The target is a DUF6457 domain-containing protein from Corynebacterium. Its site is a largely hydrophobic surface formed by several helices, with polar residues and a loop at the margins. All structures and binding outcomes here come from prediction, and none is measured in an experiment.

Target sequence: MSGAQEGTGPGRKTAQSAKTLKPAKTAKIKAAPEEVAASTWLTTVTSTLDVDPQVLHATIKDVLDLTSIVAHEHSRPAAPVTAFLAGLAAGQRTSGGTHAEQIEAIQQHLAHLADLARGTR

Starting binder: SDDDDDDTAFLAFAVVALLAFFQLANGKISKETVKKLIKEGKDAAGTPDAEEAAKLIEKILDEIF

Co-folded model of the target and the binder:
């Protein structure tokens, strides 16, 4: 009697093994806030926009956190769209406010959108 | 590591989008300036995801302002 004990073939074994060997590390979309803030382009843009560096540095981590959450929970294109909406809403509220008021408004909207992004999964 | 440079540019694009619209809503910059910055940001990120985001942002910009 032939000893064909390999079964149907390697495809099934490979599929099962591939599931256990697949790392989930490719979804990291994050850079250190200091590295993003120090980029030449972003530095030039914030100066051109007349945004005080204190506002950028106080809020950039929250922007990056929101971007990562939205990209992971929904889609990568949705992340810059969500960031723009937060900025628009905060700007409509502050209407020429102090740096502290600007920071608080931006942080408030970023936190609300991050909670929303986590809750909708 | 060094192969994550695309993520840095994509994250910077998101930051620029927020700041540009914050200043636009405050009346400190023009719609044309925002369009320029969004285009520069998507070009710097250089990905289909950034291109899709830029299209949506520009569509909304034209509808609101």
């Amino acid at each position: 009697m032939s000893g064909a004990q390999e079964g149907t073939g390697p495809g099934r074994k490979t599929a099962q093994s591939a599931k256990t060997l697949k790392p989930a590390k490719t979804a990291k979309i994050k850079a250190a806030p200091e590295e993003v803030a120090a980029s030449t382009w972003l530095t030039t843009v914030t100066s051109t926009l007349d945004v005080d560096p204190q506002v950028l540095h106080a809020t950039i981590k929250d922007v990056l956190d929101l971007t990562s959450i939205v990209a992971h929970e929904h889609s990568r294109p949705a992340a810059p769209v969500t960031a723009f909406l937060a900025g628009l809403a905060a700007g409509q509220r502050t209407s020429g406010g102090t740096h502290a008021e600007q920071i608080e408004a931006i942080q408030q909207h970023l936190a609300h959108l991050a909670d929303l992004a986590r809750g909708t999964r | 590591s060094d192969d994550d440079d695309d993520d840095t540019a994509f994250l910077a694009f998101a930051v620029v989008a927020l700041l540009a619209f914050f200043q636009l809503a405050n009346g400190k910059i023009s719609k044309e300036t925002v369009k320029k910055l969004i285009k520069e940001g998507k070009d710097a990120a250089g990905t289909p995801d950034a291109e899709e985001a830029a299209k949506l942002i520009e569509k909304i910009l034209d509808e609101i302002f």

The binder has 65 residues in three helices. Helix 1 runs along the site, helix 2 lies by target W41 and L49, and helix 3 covers the stretch from target R76 to F84. Residues belong to the binder unless labelled as the target's. Each variant is built on and compared with the template, the best design so far.

The first variant combines F10->V, V15->I and I60->L, and is predicted to destabilize the complex. In helix 1, F10 reaches target I29, R76 and P80, whereas valine reaches only the proline. The other two positions keep their partners. Valine may be too short here, though the substitutions are not tested separately. The starting design remains the template.

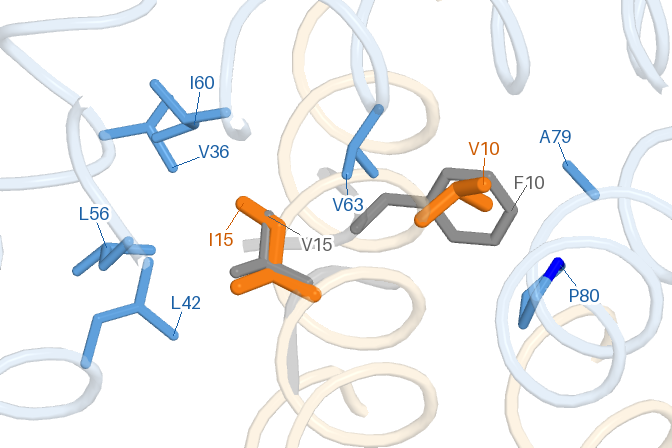
V15->I and F10->V near target L42, I60, V63 and P80, with old side chains gray, new ones orange and target residues blue. Here and below, any dashes link polar atoms that lie close in one sampled model; only those that persist from model to model count as bonds in the text.

L37->M, in helix 2, scores about level with the template. Methionine preserves the packing against target V45 and L49 and extends to T48, but the extra reach brings no predicted benefit. Leucine stays.

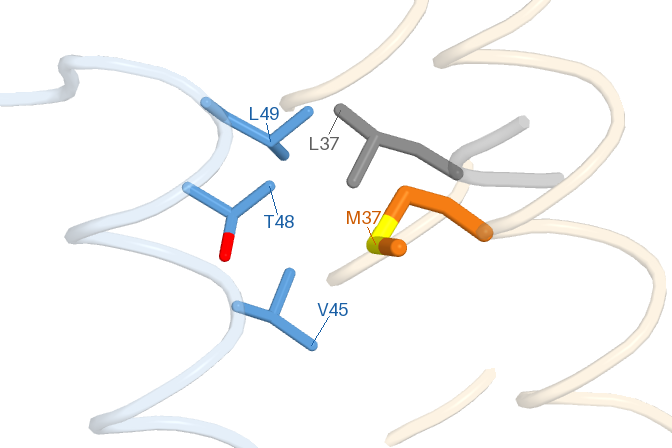
L37->M with target V45, T48 and L49.

F21->G, in helix 1, is expected to help. The phenylalanine lies against target F84 and L88, which glycine only grazes. With the ring gone, L24 and A25 meet target L88, and I60 meets target L85. Although glycine usually weakens a helix, removing bulk here seems to let the neighbours settle closer. This variant becomes the template.

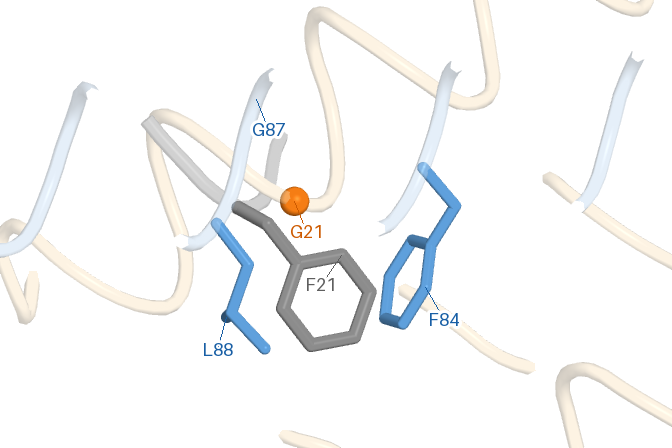
F21->G with target F84, G87 and L88.

Together, F13->M, V15->I and I29->Y score below the template. Methionine still rests on target P80, isoleucine adds target V36 as T8 loses it, and the loop tyrosine gains a hydrogen bond to the backbone of target L49. K28 also forms a salt bridge with target D50. These mostly added contacts do not explain the decline, and the variant is dropped.

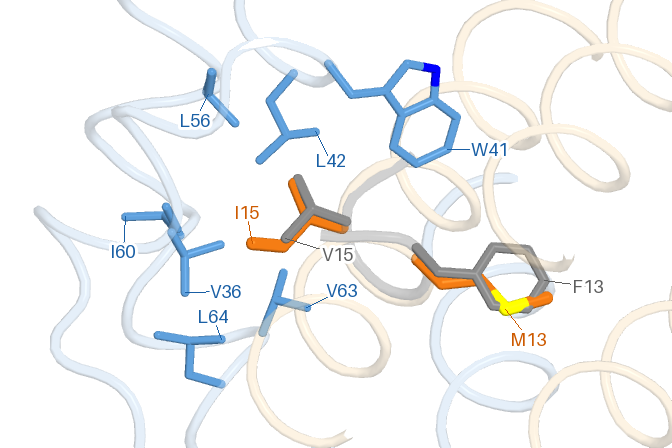
V15->I and F13->M with target V36, W41, L42, I60 and V63.

The variant with T8->I, N26->Q and T33->L is predicted to stabilize the complex. Position 8 shifts from target V36 to E35. At the end of helix 1, the longer glutamine trades a hydrogen bond to the backbone of target S95 for bonds to target T94 and packing on G91. In helix 2, leucine reaches target T48, where threonine had no lasting partner. Any of these could outweigh L11 losing target I29, A31 and V36. All three enter the template.

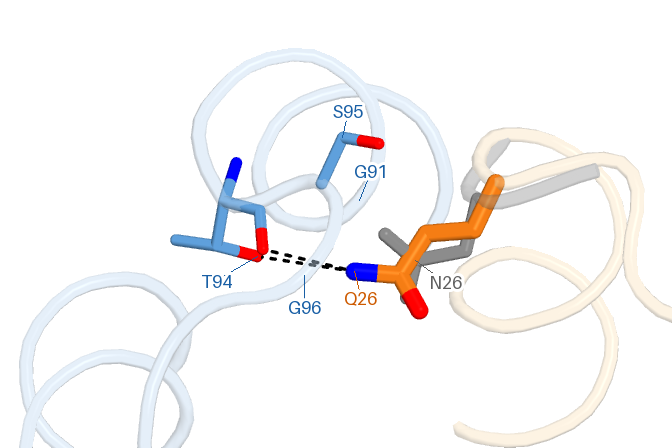
N26->Q with target G91, T94, S95 and G96.

V15->I, L24->V and L37->I leave the prediction essentially unchanged. Position 15 keeps target L42, I60 and V63, position 24 stays marginal, and position 37 loses target L49 as A20 picks it up. Isoleucine at 15 thus looks tolerable, which points to its companion substitutions in the earlier declines. The template is retained.

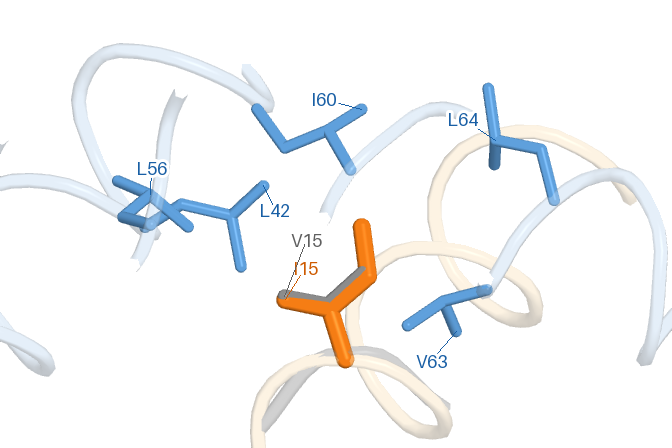
V15->I with target L42, L56, I60, V63 and L64.

D5->A, F10->L and V16->T, all in helix 1, score above the template. Alanine packs against target E34, which aspartate only brushed. Leucine keeps target R76 and P80 and adds T67, so position 10 appears not to need a ring. Threonine, similar in shape to valine, stays on target V45 while its hydroxyl allows a hydrogen bond to target W41. The backbone of D6 also bonds to target R76. The set is carried forward, with no single substitution clearly responsible.

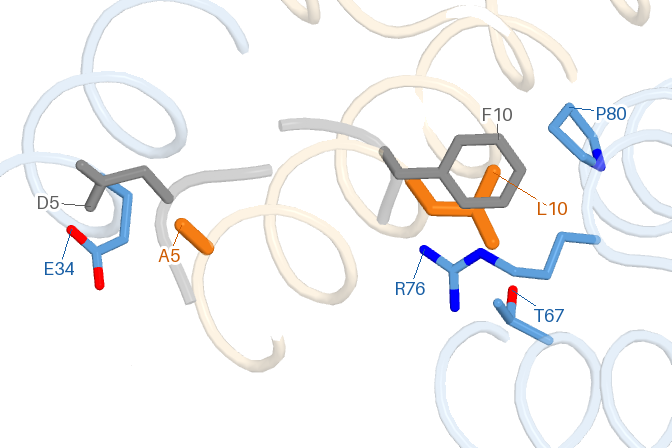
F10->L and D5->A with target E34, T67, R76 and P80.

Combining L11->M, A20->F and L37->K is expected to hurt badly. Methionine keeps target L64 but loses V63. Phenylalanine puts a ring against target V45 and L49, where alanine was barely in contact, and lysine gives up leucine's packing on target T48 and L49. The hydrogen bond from T16 to target W41 disappears too. Crowding at position 20 is plausible, as is a poor fit of lysine beside this hydrophobic patch, but neither is isolated. None is kept.

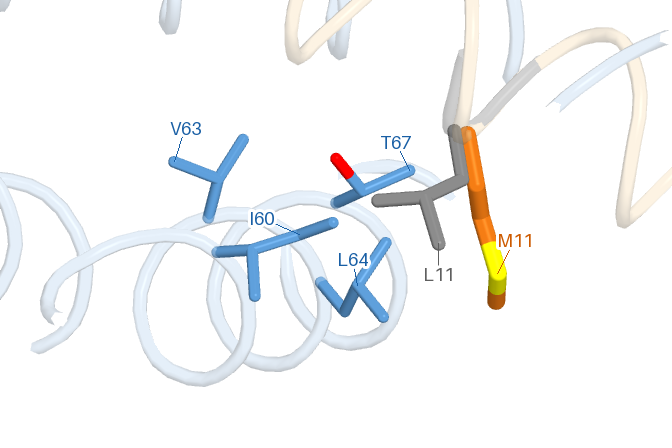
L11->M with target I60, V63, L64 and T67.

K28->E makes no real difference to the prediction. This loop lysine only skims target Q102, and glutamate finds no steady partner, so the charge probably matters little. Lysine stays.

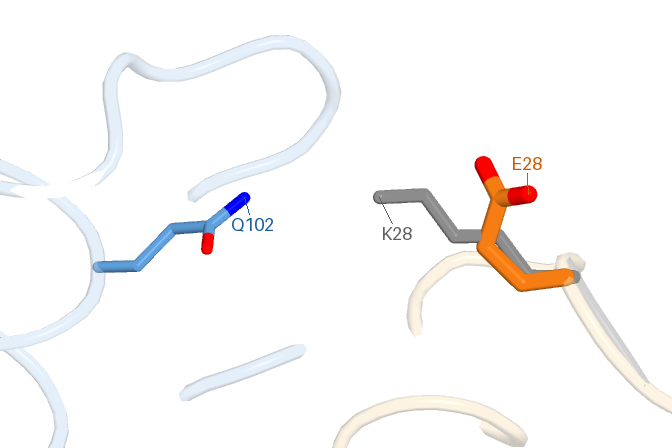
K28->E with target Q102.

With A25->Q, L37->D and A44->L, the design scores on a par with the template. Glutamine has the same partners as alanine, target L88, G91 and Q92. Aspartate keeps target L49 but loses T48, while leucine at 44 in helix 2 packs on target W41. Position 37 evidently can carry a charge, at least in this combination. The template stands.

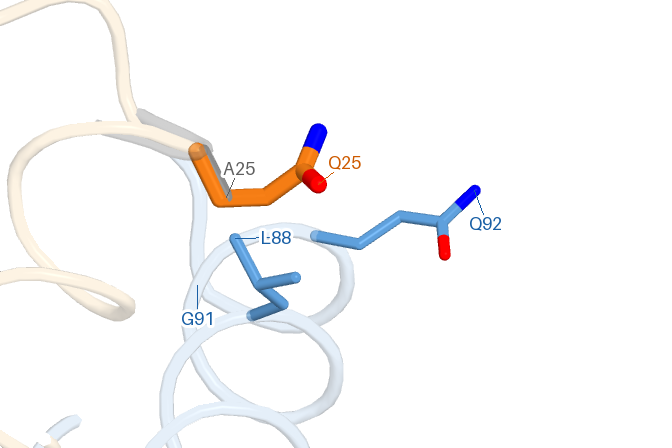
A25->Q with target L88, G91 and Q92.

E40->D, E52->R and A53->V are predicted to destabilize the complex. Position 40 still touches target W41, and in helix 3, positions 52 and 53 remain on target P77, with 53 also on P80. However, I57 loses target V81. The bulkier valine may nudge helix 3 away, or arginine may be unwelcome near target R76, but the contacts do not settle it. The variant is discarded.

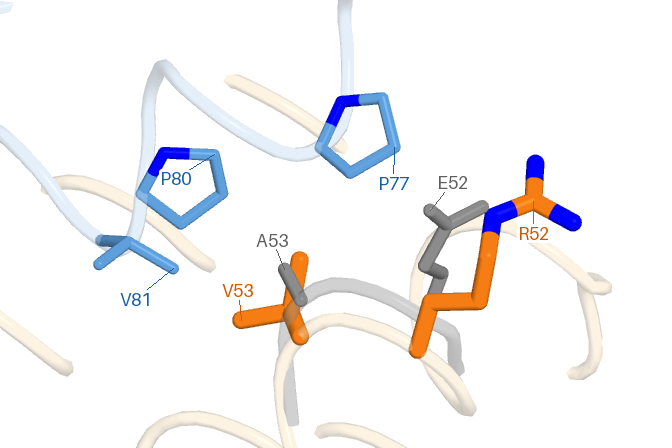
A53->V and E52->R with target P77, P80 and V81.

The reversion A5->D scores about the same as the template. Aspartate now packs against target E34 just as alanine does. This suggests that the earlier gain came mainly from F10->L, V16->T or both. Alanine remains.

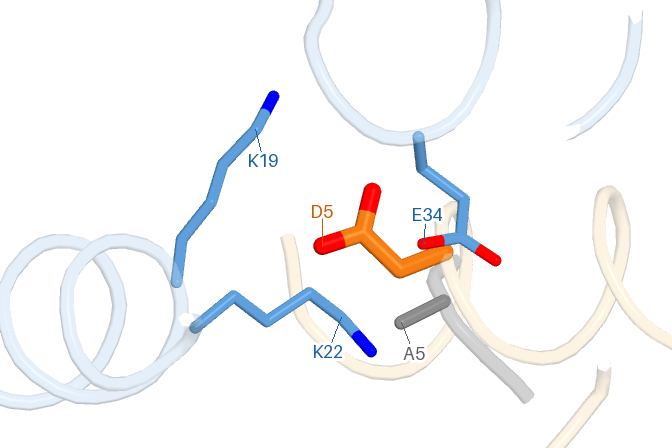
A5->D with target K19, K22 and E34.

A14->S, V15->T and I64->L are expected neither to help nor to hurt. Serine stays on target P80, and position 64 remains off the interface. The more polar threonine keeps target L42 but loses target I60 and V63. L11 moves onto target I60, perhaps compensating. Nothing is carried forward.

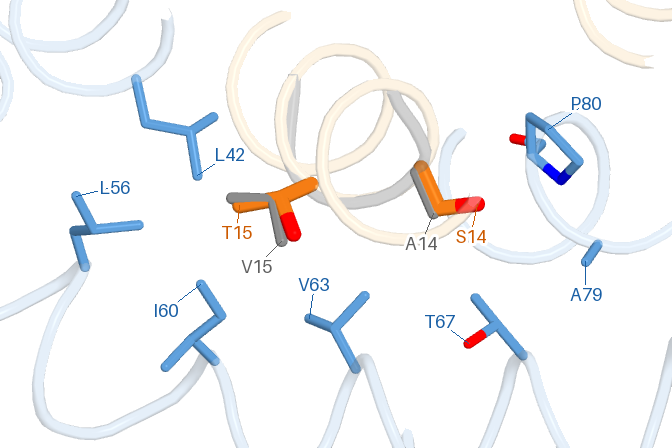
V15->T and A14->S with target L42, I60, V63 and P80.

For G21->A, L37->I and D49->E, predicted stability holds steady. Alanine packs on target F84, G87 and L88, so there seems to be room for a methyl group where a ring was unfavorable. Isoleucine keeps target T48 but loses L49. In helix 3, glutamate preserves aspartate's salt bridge to target R76, suggesting that either length can serve. The template is unchanged.

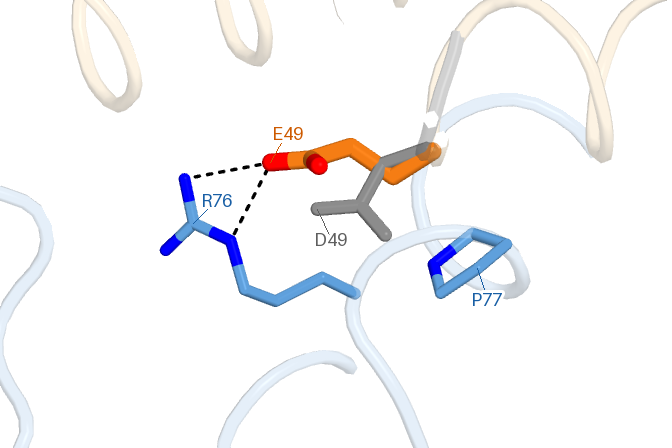
D49->E with target R76 and P77, the old binder overlaid on the new pose.

L19->Q, A20->G and Q26->P roughly match the template's prediction. Glutamine turns a glancing contact into a hydrogen bond with target T46 and packing on V51, while position 20 stays marginal. Proline touches target G91 and S95 but gives up the hydrogen bond to T94, and contacts with target E34 and A38 are lost as D7 gains target I29 and K30. Gains and losses may cancel, and the set is not adopted.

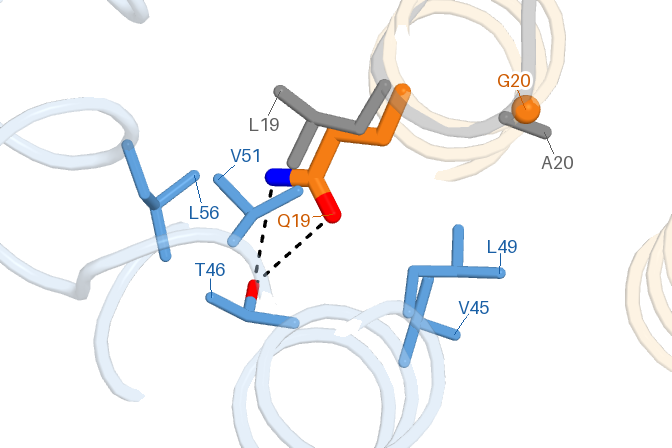
L19->Q and A20->G with target V45, T46, L49 and V51.

A17->S, L33->Q and I64->L are predicted to be neutral. Serine keeps target F84 and adds P80, glutamine loses a faint contact with target T48, and position 64 again has no partner. Leucine at 33 therefore looks dispensable. The template stays.

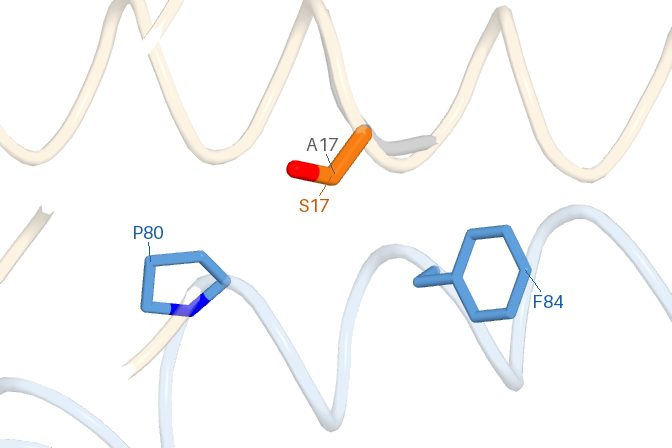
A17->S with target P80 and F84.

The best design is the template carrying D5->A, T8->I, F10->L, V16->T, F21->G, N26->Q and T33->L. It scores far above the starting design, and its interface is predicted with confidence.

Final binder: SDDDADDIALLAFAVTALLAGFQLAQGKISKELVKKLIKEGKDAAGTPDAEEAAKLIEKILDEIF

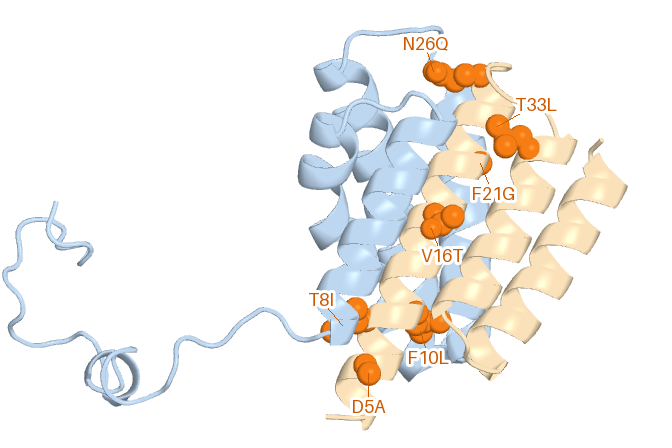
The final complex, with the target pale blue, the binder pale orange and side chains that differ from the start as orange spheres.

The predictions favor a binder whose first helix lays fitted hydrophobic side chains along the site: leucine at 10 against target T67, R76 and P80, leucine at 11 against target V63 and L64, and valine or a similar residue at 15 against target L42. L18 and F22 cover the region around target G87 and I106, and I57 and I60 cover target F84, though L18, F22 and I57 are never varied. The clearest preference is for glycine, or probably alanine, at 21, opposite target F84 and L88.

Favored polar residues have a partner within reach: threonine at 16 for target W41, an acid at 49 for target R76 and, less certainly, glutamine at 26 for target T94. Positions 5, 28 and 64 appear permissive, and 37 accepts several side chains. The predictions argue against phenylalanine at 21 and, from combined substitutions only, against valine at 10, added bulk at 20 or 53, methionine at 11 and positive charge at 37 or 52. Extra contacts alone do not reliably improve predicted binding.